# Side-chain edits to a nanobody against a blue light sensor protein

A lone tyrosine was the only aromatic residue in the site studied on the blue light sensor protein of the Stenotrophomonas maltophilia group. Around it lay a mostly helical surface that mixed glutamates and arginines with aliphatic and small polar side chains.

Target sequence: MPLHVLVYCSQAIPGLTFDQIDDLAKDAAAHNAIAGVTGVLLTDGKRSLQYLEGPEEGLALAYSRIINATSHLGVIELGRSEGGPRRFPYWSMRW

The binder was a nanobody of 113 residues, which began as: DVQLQASGGGSVQAGGSLRLSCVASQNNIFIFYAGWYRQVPGSQRERVALIWGTSIKYAGSVEGRFTISRDNAKNSIYLQMNNLKPEDSAVYYCRAINGNDYWGQGTQVTVSS

Co-folded model of the target and the binder:
């Protein structure tokens, strides 16, 4: 199936600790690995930008978890595409 | 604990119509990714129709004949199947993805010539 891409930004809720952010990232990495989703989350602890790539169903799982999460606000989808190459071997968070 | 209940299947003559319904036991289950799939025994389950975001997609074999729709107030999706053919005979399953991957139990459609 063709590779799909989704990019969004969001804002973290106030008061998240580094340990809480780290736990969220580990949980996301585990779910994304199972769903065939790779990409990168860039964050400064207040705002986040995420690039996701994978099969359509995997992206739907990942993005619905993102939309439903209580750890951030103001999720804004910046774009979608399909048909491109896989750019990341793994999902990771970058500070 | 989310359940999807599919219904509306049955037997029809070729050229006939059926409308399938799928009801979710909780609100907001179909708002992200909702679709209909079908499976003939011995084959892989195939997607026939999908709503994801603002995008609606159909399998080539059913395009022009089937229409997927969604009613969020009733927690339901539907599949209107027109001009049915014997090769449309299958068990039809509804699917939703919202945080988790949910499947209905299926409803049998049988189209006789």
């Amino acid at each position: 199936m063709p590779l799909h891409v989704l990019v969004y930004c969001s804002q973290a809720i106030p008061g998240l600790t580094f340990d809480q952010i780290d736990d969220l990232a580990k949980d996301a990495a585990a779910h994304n690995a199972i769903a065939g989703v790779t990409g990168v989350l860039l964050t400064d602890g207040k705002r986040s930008l995420q690039y996701l790539e994978g099969p359509e169903e995997g992206l739907a799982l990942a993005y619905s978890r993102i939309i439903n999460a209580t750890s951030h606000l103001g999720v804004i989808e910046l774009g979608r595409s399909e048909g491109g190459p896989r750019r990341f071997p793994y999902w990771s968070m970058r500070w | 604990d989310v359940q999807l209940q599919a219904s509306g299947g049955g037997s029809v003559q070729a050229g006939g119509s059926l409308r399938l319904s799928c009801v979710a036991s909780q609100n907001n289950i179909f708002i992200f990714y909702a679709g209909w799939y079908r499976q003939v025994p011995g084959s892989q389950r195939e997607r026939v129709a999908l709503i994801w975001g603002t995008s609606i997609k159909y399998a080539g074999s059913v395009e022009g004949r089937f229409t997927i729709s969604r009613d969020n107030a009733k927690n339901s999706i539907y599949l209107q199947m027109n001009n049915l053919k014997p090769e449309d005979s299958a068990v039809y399953y509804c699917r939703a993805i919202n945080g988790n991957d949910y499947w209905g139990q299926g409803t049998q459609v049988t189209v006789s010539s």

Residues are numbered sequentially along each chain, not by an antibody scheme. Every structure and outcome here was a computed view of the interface, and none was measured in a laboratory.

In the starting model, the binder's Phe32 and Tyr33 in CDR1 and Ile97 in CDR3 lay against the target's helix, while Trp52 in CDR2 reached from that helix to the target's Arg80 on a strand. A script chose the edits, and each variant was compared with the working design, the best one found up to that point.

1. G99E and N100G altered neighbouring positions in CDR3. The backbone of Gly99 had hydrogen-bonded to the target's Ser64 and Arg65, and Asn100 had grazed Leu61 and Arg65. The variant came out ahead in the prediction and became the working design. Glu99 kept the backbone bond to Ser64, lay against Ser64, Arg65 and Asn68, and hydrogen-bonded to Asn68, while Gly100 only brushed Leu61. Broader coverage of the helix may have outweighed polar contacts lost elsewhere, although neither edit was tested alone.

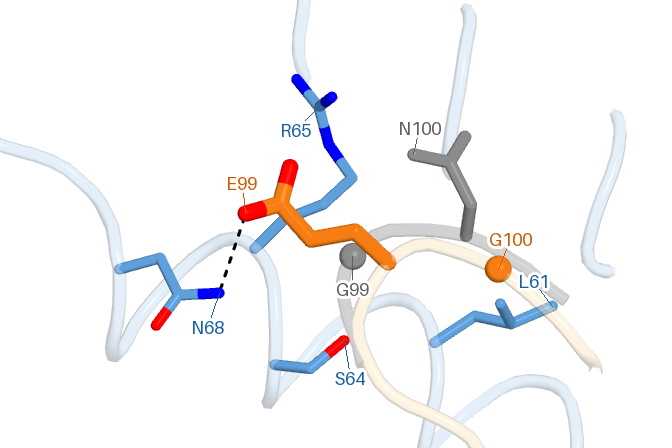
G99E and N100G are shown near Leu61, Ser64, Arg65 and Asn68, with old side chains in gray, new ones in orange and target residues in blue. Only one of the repeated predictions is pictured each time, with dashes for its possible hydrogen bonds; only those that persist from model to model count as bonds in the text.

2. T54S removed a methyl group from a CDR2 residue that had no lasting contact with the target. Computed binding was essentially unchanged, and the working design kept Thr54. The serine found no partner either, which probably explained the indifference.

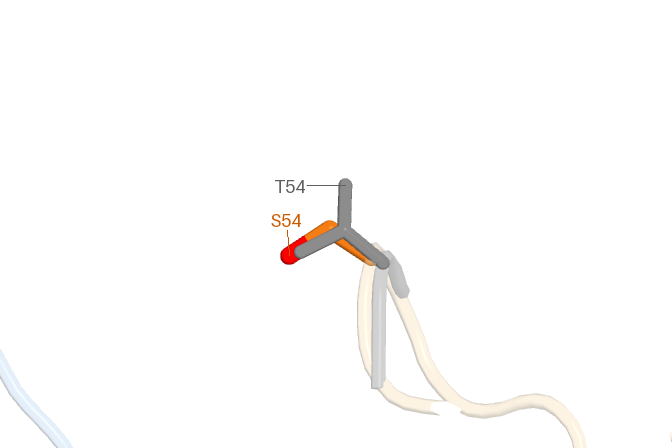
T54S is shown with no target residue close enough to be drawn.

3. G53V put a branched side chain on a CDR2 glycine that had just reached the target's Arg80. Predicted affinity was lower, and the edit was dropped. Val53 made only glancing contact with Tyr63 and Arg80, and the binder's adjacent Trp52 lost its backbone hydrogen bond to Arg80. The loop may have needed the small size or flexibility of glycine to seat that tryptophan.

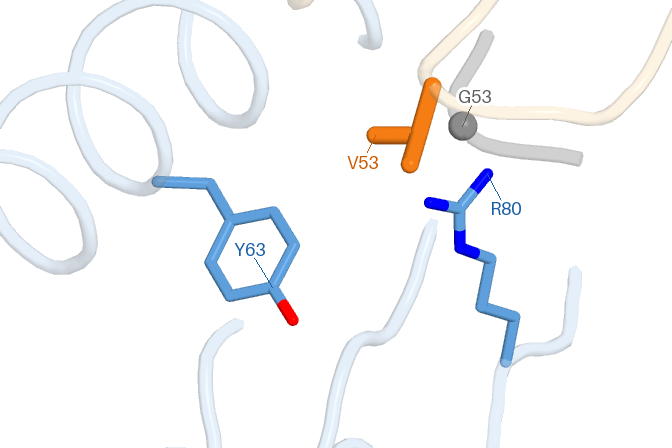
G53V is shown with the target's Tyr63 and Arg80.

4. Y33D in CDR1 was combined with E99I in CDR3. Tyr33 had hydrogen-bonded to the target's Glu56 and rested on Glu56 and Ala60, while Glu99 had engaged Ser64, Arg65 and Asn68. The pair fell far behind in the prediction and was discarded. The binder could not be placed reliably, so no new contacts could be read. An aspartate near the target's glutamates might have been repelled, and isoleucine could offer no side-chain hydrogen bond, but the two effects could not be separated.

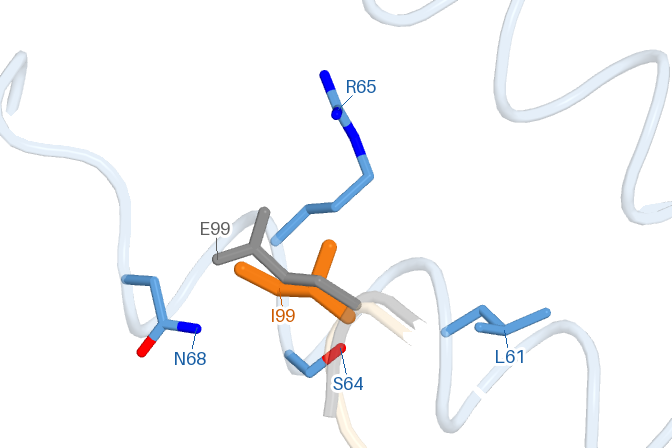
E99I is shown near the target's Leu61, Ser64, Arg65 and Asn68, with the variant laid onto the earlier design's pose.

5. L50F and I97F introduced aromatic rings into CDR2 and CDR3. Leu50 had skimmed the target's Glu56, and Ile97 had sat against Glu57, Ala60 and Leu61. Computed binding went down, so neither edit was kept. Phe50 now pressed on Glu56, and Phe97 met the same residues as the isoleucine had. New polar links to both glutamates appeared, but the binder's Tyr33 lost its hold on Glu56, suggesting that the added bulk had rearranged this region unfavorably.

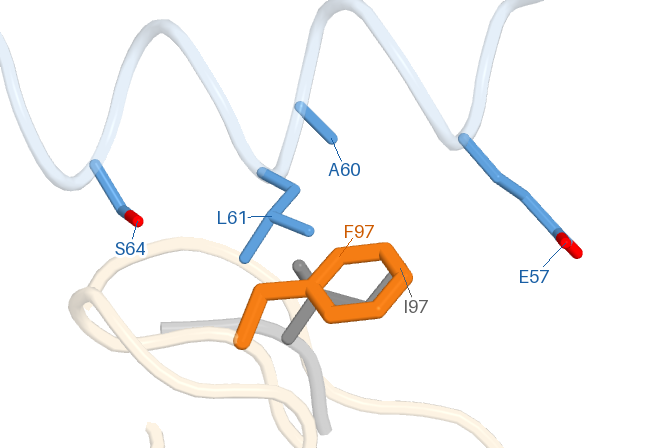
I97F is shown with the target's Glu57, Ala60, Leu61 and Ser64.

6. G53P placed proline at the CDR2 glycine that lightly touched the target's Arg80. The edit was predicted to weaken binding greatly and was set aside. Pro53 had no stable partner, and the binder's Trp52 came away from the target's Leu59. In CDR1, Phe32 shifted along the helix and Tyr33 moved its hydrogen bond from Glu56 to Glu57. Proline restricts the backbone, so a distortion of CDR2 may have spread across the interface.

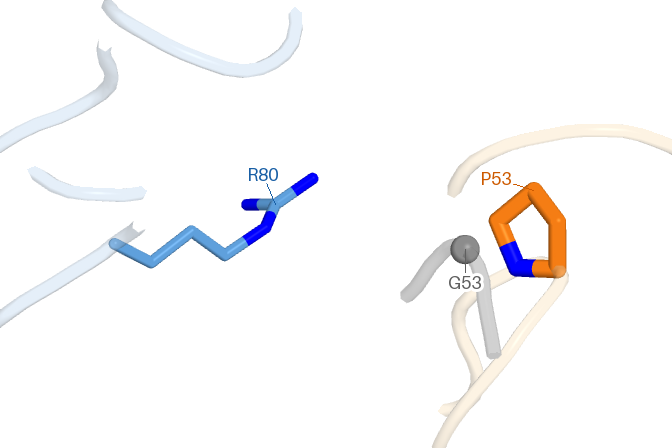
G53P is shown beside the target's Arg80.

7. I97F was made alone, replacing the CDR3 isoleucine that lay on the target's Glu57, Ala60 and Leu61. Predicted affinity was far lower, and Ile97 stayed. No dependable arrangement of the complex emerged. A phenyl ring was plausibly too large for this spot on the helix, and the milder loss in variant 5 hinted that Phe50 had partly compensated for it.

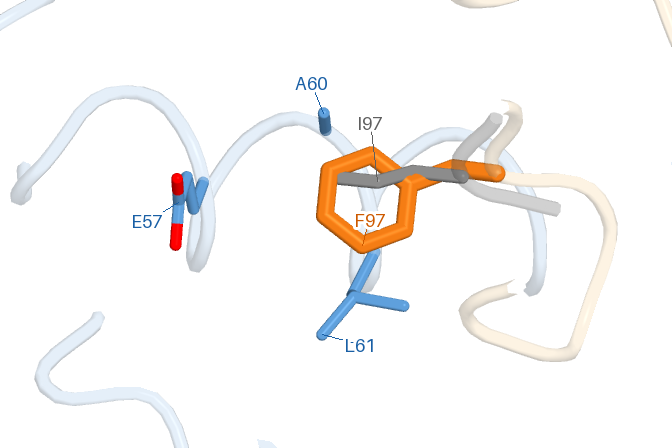
I97F is shown with the target's Glu57, Ala60 and Leu61.

8. L50V shortened the CDR2 leucine that had been in marginal contact with the target's Glu56. This variant came out behind in the prediction and was not retained. Val50 no longer reached the target consistently. The binder's Tyr33 exchanged its hydrogen bond to Glu56 for one to Glu57, which Tyr37 of the framework also engaged. Leucine may have helped to position its neighbours, although the contacts gave no clear explanation.

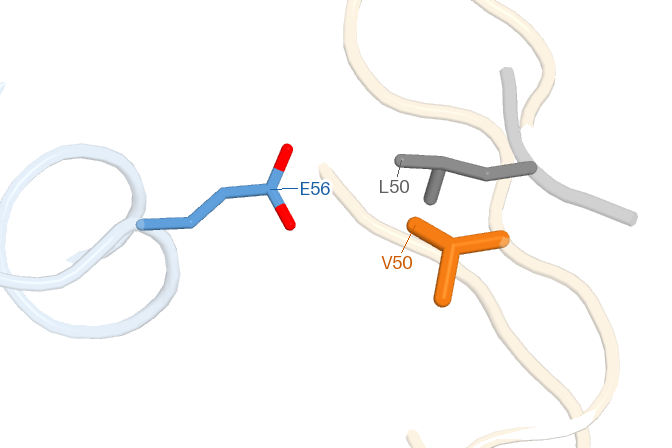
L50V is shown near the target's Glu56.

9. G53S and K57T were made together in CDR2, where Gly53 had brushed the target's Arg80 and Lys57 had formed a salt bridge with its Glu82. The pair was predicted to weaken binding and was rejected. Ser53 grazed Glu77 and Arg80, Thr57 had no regular partner, and the binder's Trp52 again lost its backbone bond to Arg80. Either the missing charge or the altered loop could have been responsible.

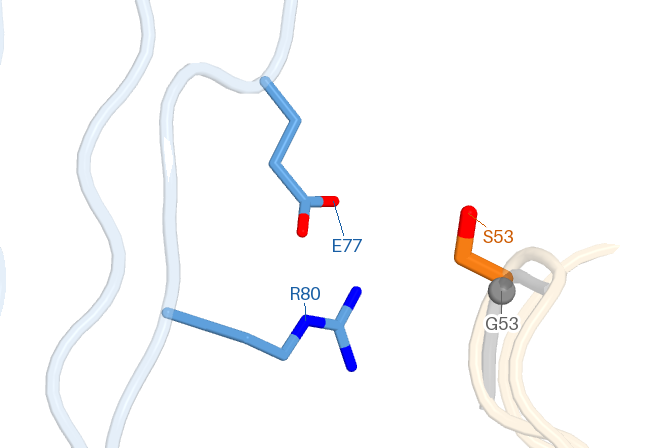
G53S is shown with the target's Glu77 and Arg80.

10. D101Y exchanged a CDR3 aspartate, which had scarcely reached the target's Leu61, for tyrosine. Computed binding went up, and the edit entered the working design. Tyr101 lay against both Glu57 and Leu61, and the binder's Tyr33 and Tyr37 gained hydrogen bonds to Glu57. The ring probably helped by covering the leucine, while also removing a negative charge from the neighbourhood of an acidic target residue.

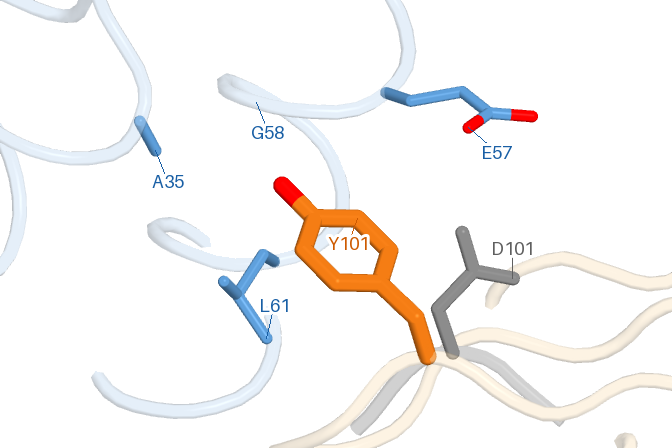
D101Y is shown with the target's Ala35, Glu57, Gly58 and Leu61.

11. I97T put a smaller, polar side chain in CDR3 where isoleucine had covered the target's Glu57, Ala60 and Leu61. The variant ended far behind in the prediction and was abandoned. Thr97 kept those neighbours and hydrogen-bonded to Glu57, but the binder's Tyr33 and Tyr37 lost their own bonds to that glutamate. Together with I97F, this suggested that the position needed both the size and the nonpolar character of isoleucine.

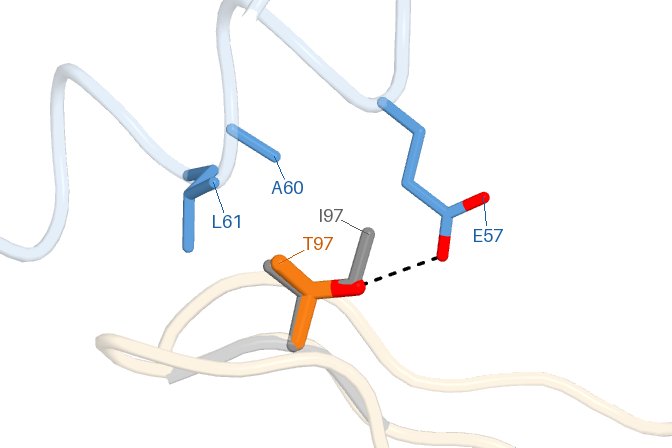
I97T is shown against the target's Glu57, Ala60 and Leu61.

12. Y101W enlarged the CDR3 ring that rested on the target's Glu57 and Leu61. Predicted affinity was lower, so the tyrosine remained. Trp101 still covered Leu61 but no longer lay against Glu57. An aromatic ring alone was apparently not enough, and the shape of tyrosine seemed better suited to spanning both residues.

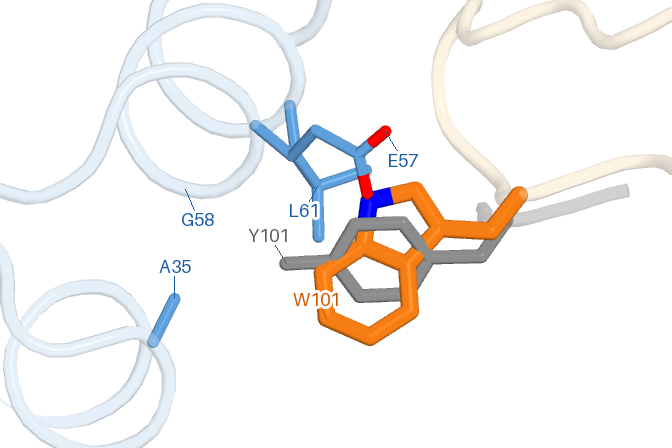
Y101W is shown with the target's Ala35, Glu57, Gly58 and Leu61.

13. F32L replaced a CDR1 phenylalanine that had leaned on the target's Ser64, Ile67 and Asn68. The edit was predicted to strengthen binding and was carried forward. Leu32 kept Ser64 and Ile67 but traded Asn68 for Tyr63, and the binder's Trp52 also settled against Tyr63. The smaller side chain may have allowed a closer hydrophobic cluster to form around the target's tyrosine.

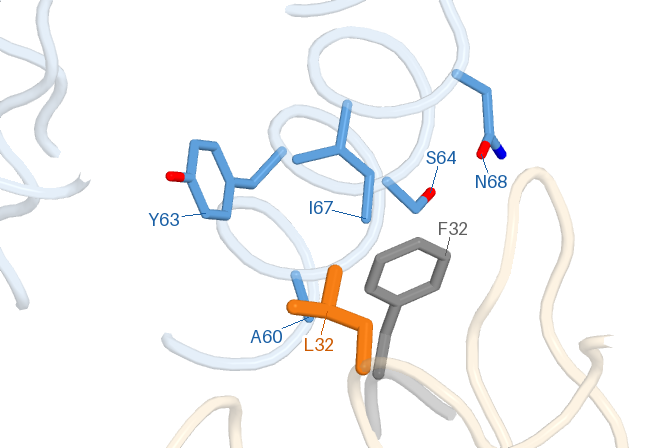
F32L is shown among the target's Ala60, Tyr63, Ser64, Ile67 and Asn68.

14. G53P in CDR2 was paired with R95S in CDR3. Gly53 had lain at the edge of the target's Arg80, and Arg95 had formed a salt bridge with Glu57. Computed binding went down sharply, and both edits were discarded. Neither new residue held on to the target. The binder's Arg47 switched its salt bridge from Glu56 to Glu57, and Trp52 left the target's Leu6. Proline had already been very costly alone, so the share due to Ser95 was uncertain.

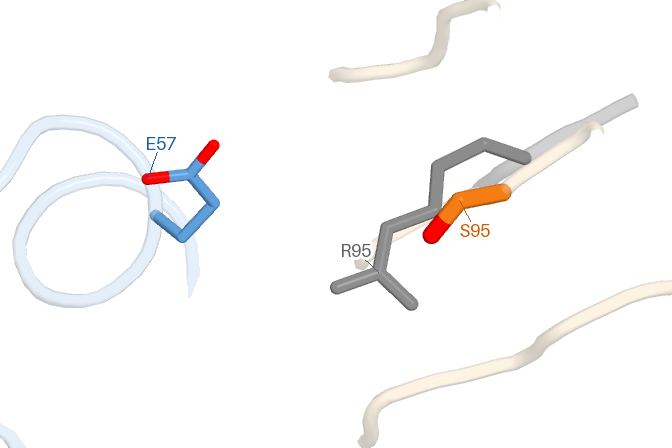
R95S is shown near the target's Glu57.

15. G53S and S55Y changed two CDR2 residues that had each made faint contact with the target's Arg80. The prediction put this variant behind, leaving the working design as it was. Tyr55 lay on Arg80 and Ser53 brushed Glu77 and Arg80, but the binder's Trp52 lost its packing with Leu6 and Tyr63 and its backbone bond to Arg80. Every variant lacking Gly53 had disturbed Trp52, which cast suspicion on the serine without isolating it.

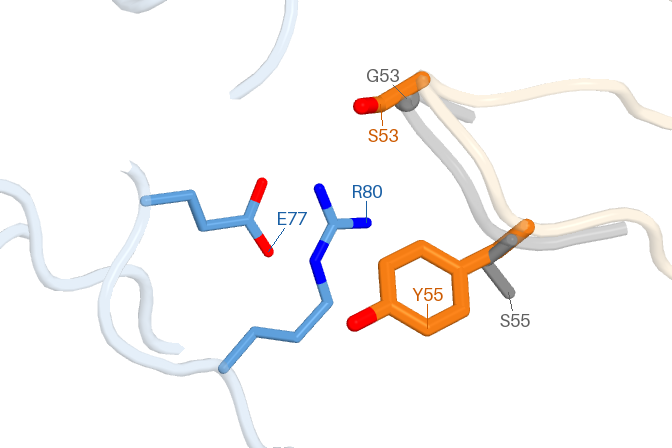
S55Y and G53S are shown with the target's Glu77 and Arg80.

16. I31V trimmed a CDR1 isoleucine that had only grazed the target's Ile67. Predicted affinity stayed about level, and the edit was not adopted. Val31 had no persistent contact with the target, so the original light touch had probably contributed little.

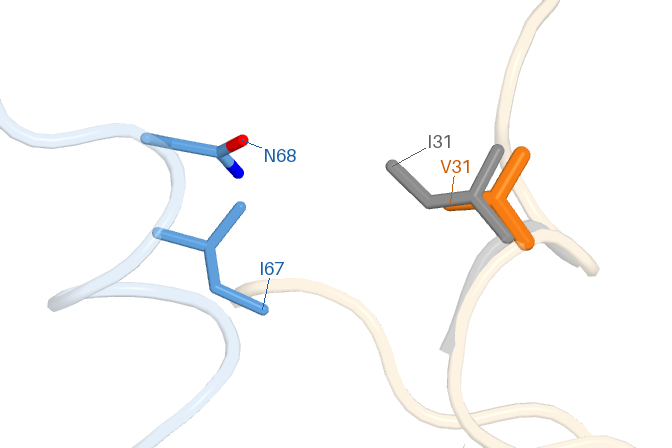
I31V is shown near the target's Ile67 and Asn68.

17. R95T replaced the CDR3 arginine that was salt-bridged to the target's Glu57. Computed binding went down, and Arg95 was retained. Thr95 did not engage the target, the binder's Tyr33 lost its contacts with Glu57, and Tyr101 came off Leu61. The arginine therefore seemed both to complement the glutamate's charge and to help organize the nearby tyrosines.

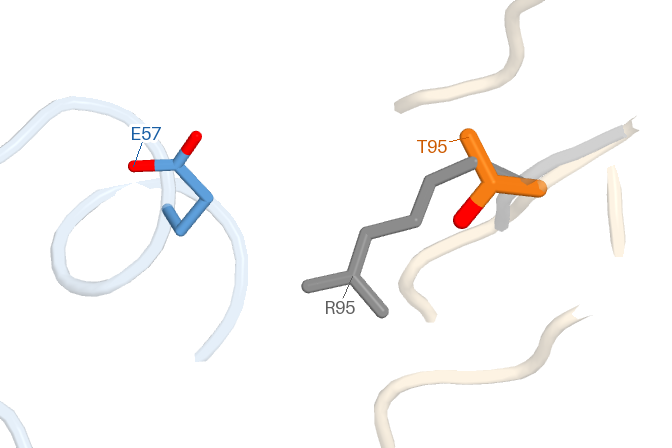
R95T is shown with the target's Glu57.

18. N98G removed a CDR3 side chain that had hydrogen-bonded to the target's Asn68. Predicted affinity was much lower, and the edit was dropped. Gly98 made a backbone hydrogen bond to Ser64, while the binder's Glu99 lost its own bond to Ser64 and its packing against Asn68. The asparagine probably supplied a useful polar contact and also kept the loop in register along the helix.

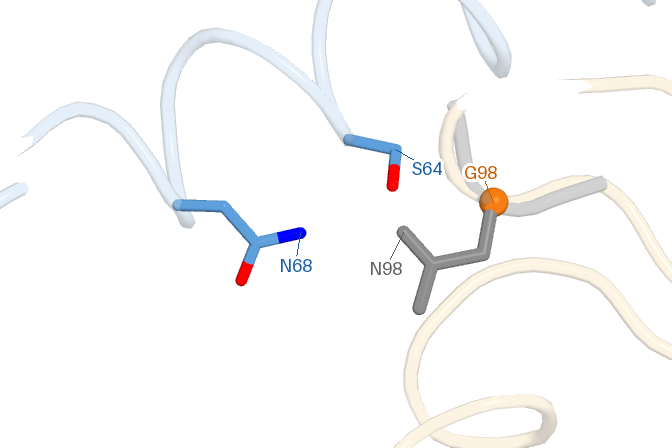
N98G is shown with the target's Ser64 and Asn68.

19. Y33F and Y101P altered tyrosines in CDR1 and CDR3. Tyr33 had hydrogen-bonded to the target's Glu56 and Glu57 and lain against both and Ala60, while Tyr101 had covered Glu57 and Leu61. The variant came out far behind in the prediction and was not kept. Its position on the target was too uncertain for contacts to be assigned. The missing hydroxyl at position 33, the missing ring at 101 or a proline-constrained backbone could each have contributed.

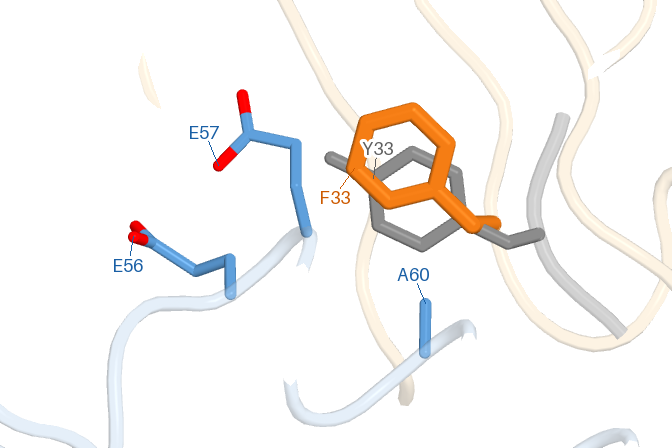
Y33F is shown with the target's Glu56, Glu57 and Ala60.

The best design overall was variant 13, which carried G99E, N100G, D101Y and F32L. Its predicted affinity was far higher than that of the starting nanobody, and its interface was modelled with confidence.

Final sequence: DVQLQASGGGSVQAGGSLRLSCVASQNNIFILYAGWYRQVPGSQRERVALIWGTSIKYAGSVEGRFTISRDNAKNSIYLQMNNLKPEDSAVYYCRAINEGYYWGQGTQVTVSS

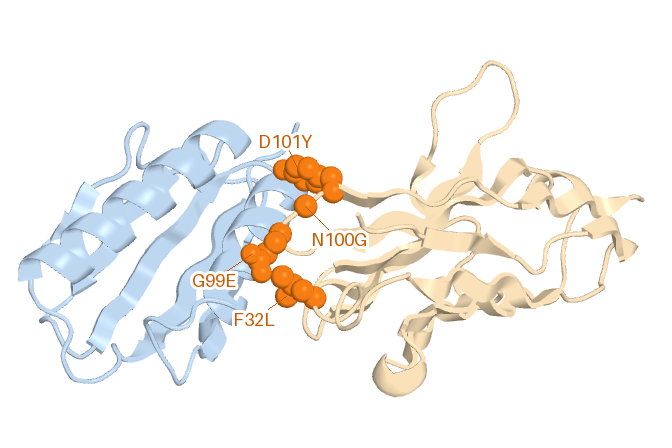
The whole final complex is shown with the target in pale blue, the binder in pale orange and the side chains that differ from the start as orange spheres.

Taken together, the predictions favored a binder that met the target's Glu56 and Glu57 with positive charges and tyrosine hydroxyls. The binder's Arg47 and Lys57 paired with Glu56, and Lys57 also reached Glu82. Arg95 paired with Glu57, while Tyr33 and Tyr37 supplied hydrogen bonds. Farther along the helix, the favored residues were the binder's polar Asn98 and Glu99, facing the target's Ser64, Arg65 and Asn68, although Glu99 had been introduced only together with Gly100.

Between these polar regions, the predictions favored fit over bulk. They preferred isoleucine at binder position 97 over the target's Ala60 and Leu61, tyrosine at 101 across Glu57 and Leu61, and leucine at 32 against Tyr63 and Ile67. The binder's Trp52, never itself edited, bridged helix and strands and appeared best seated with glycine beside it at 53. Conservative edits at the peripheral positions 31 and 54 made little difference. The changes to avoid, on this computed evidence, were replacing Gly53, shortening Leu50, putting an aromatic or small polar residue at 97, enlarging Tyr101, and giving up the side chain of Arg95 or Asn98.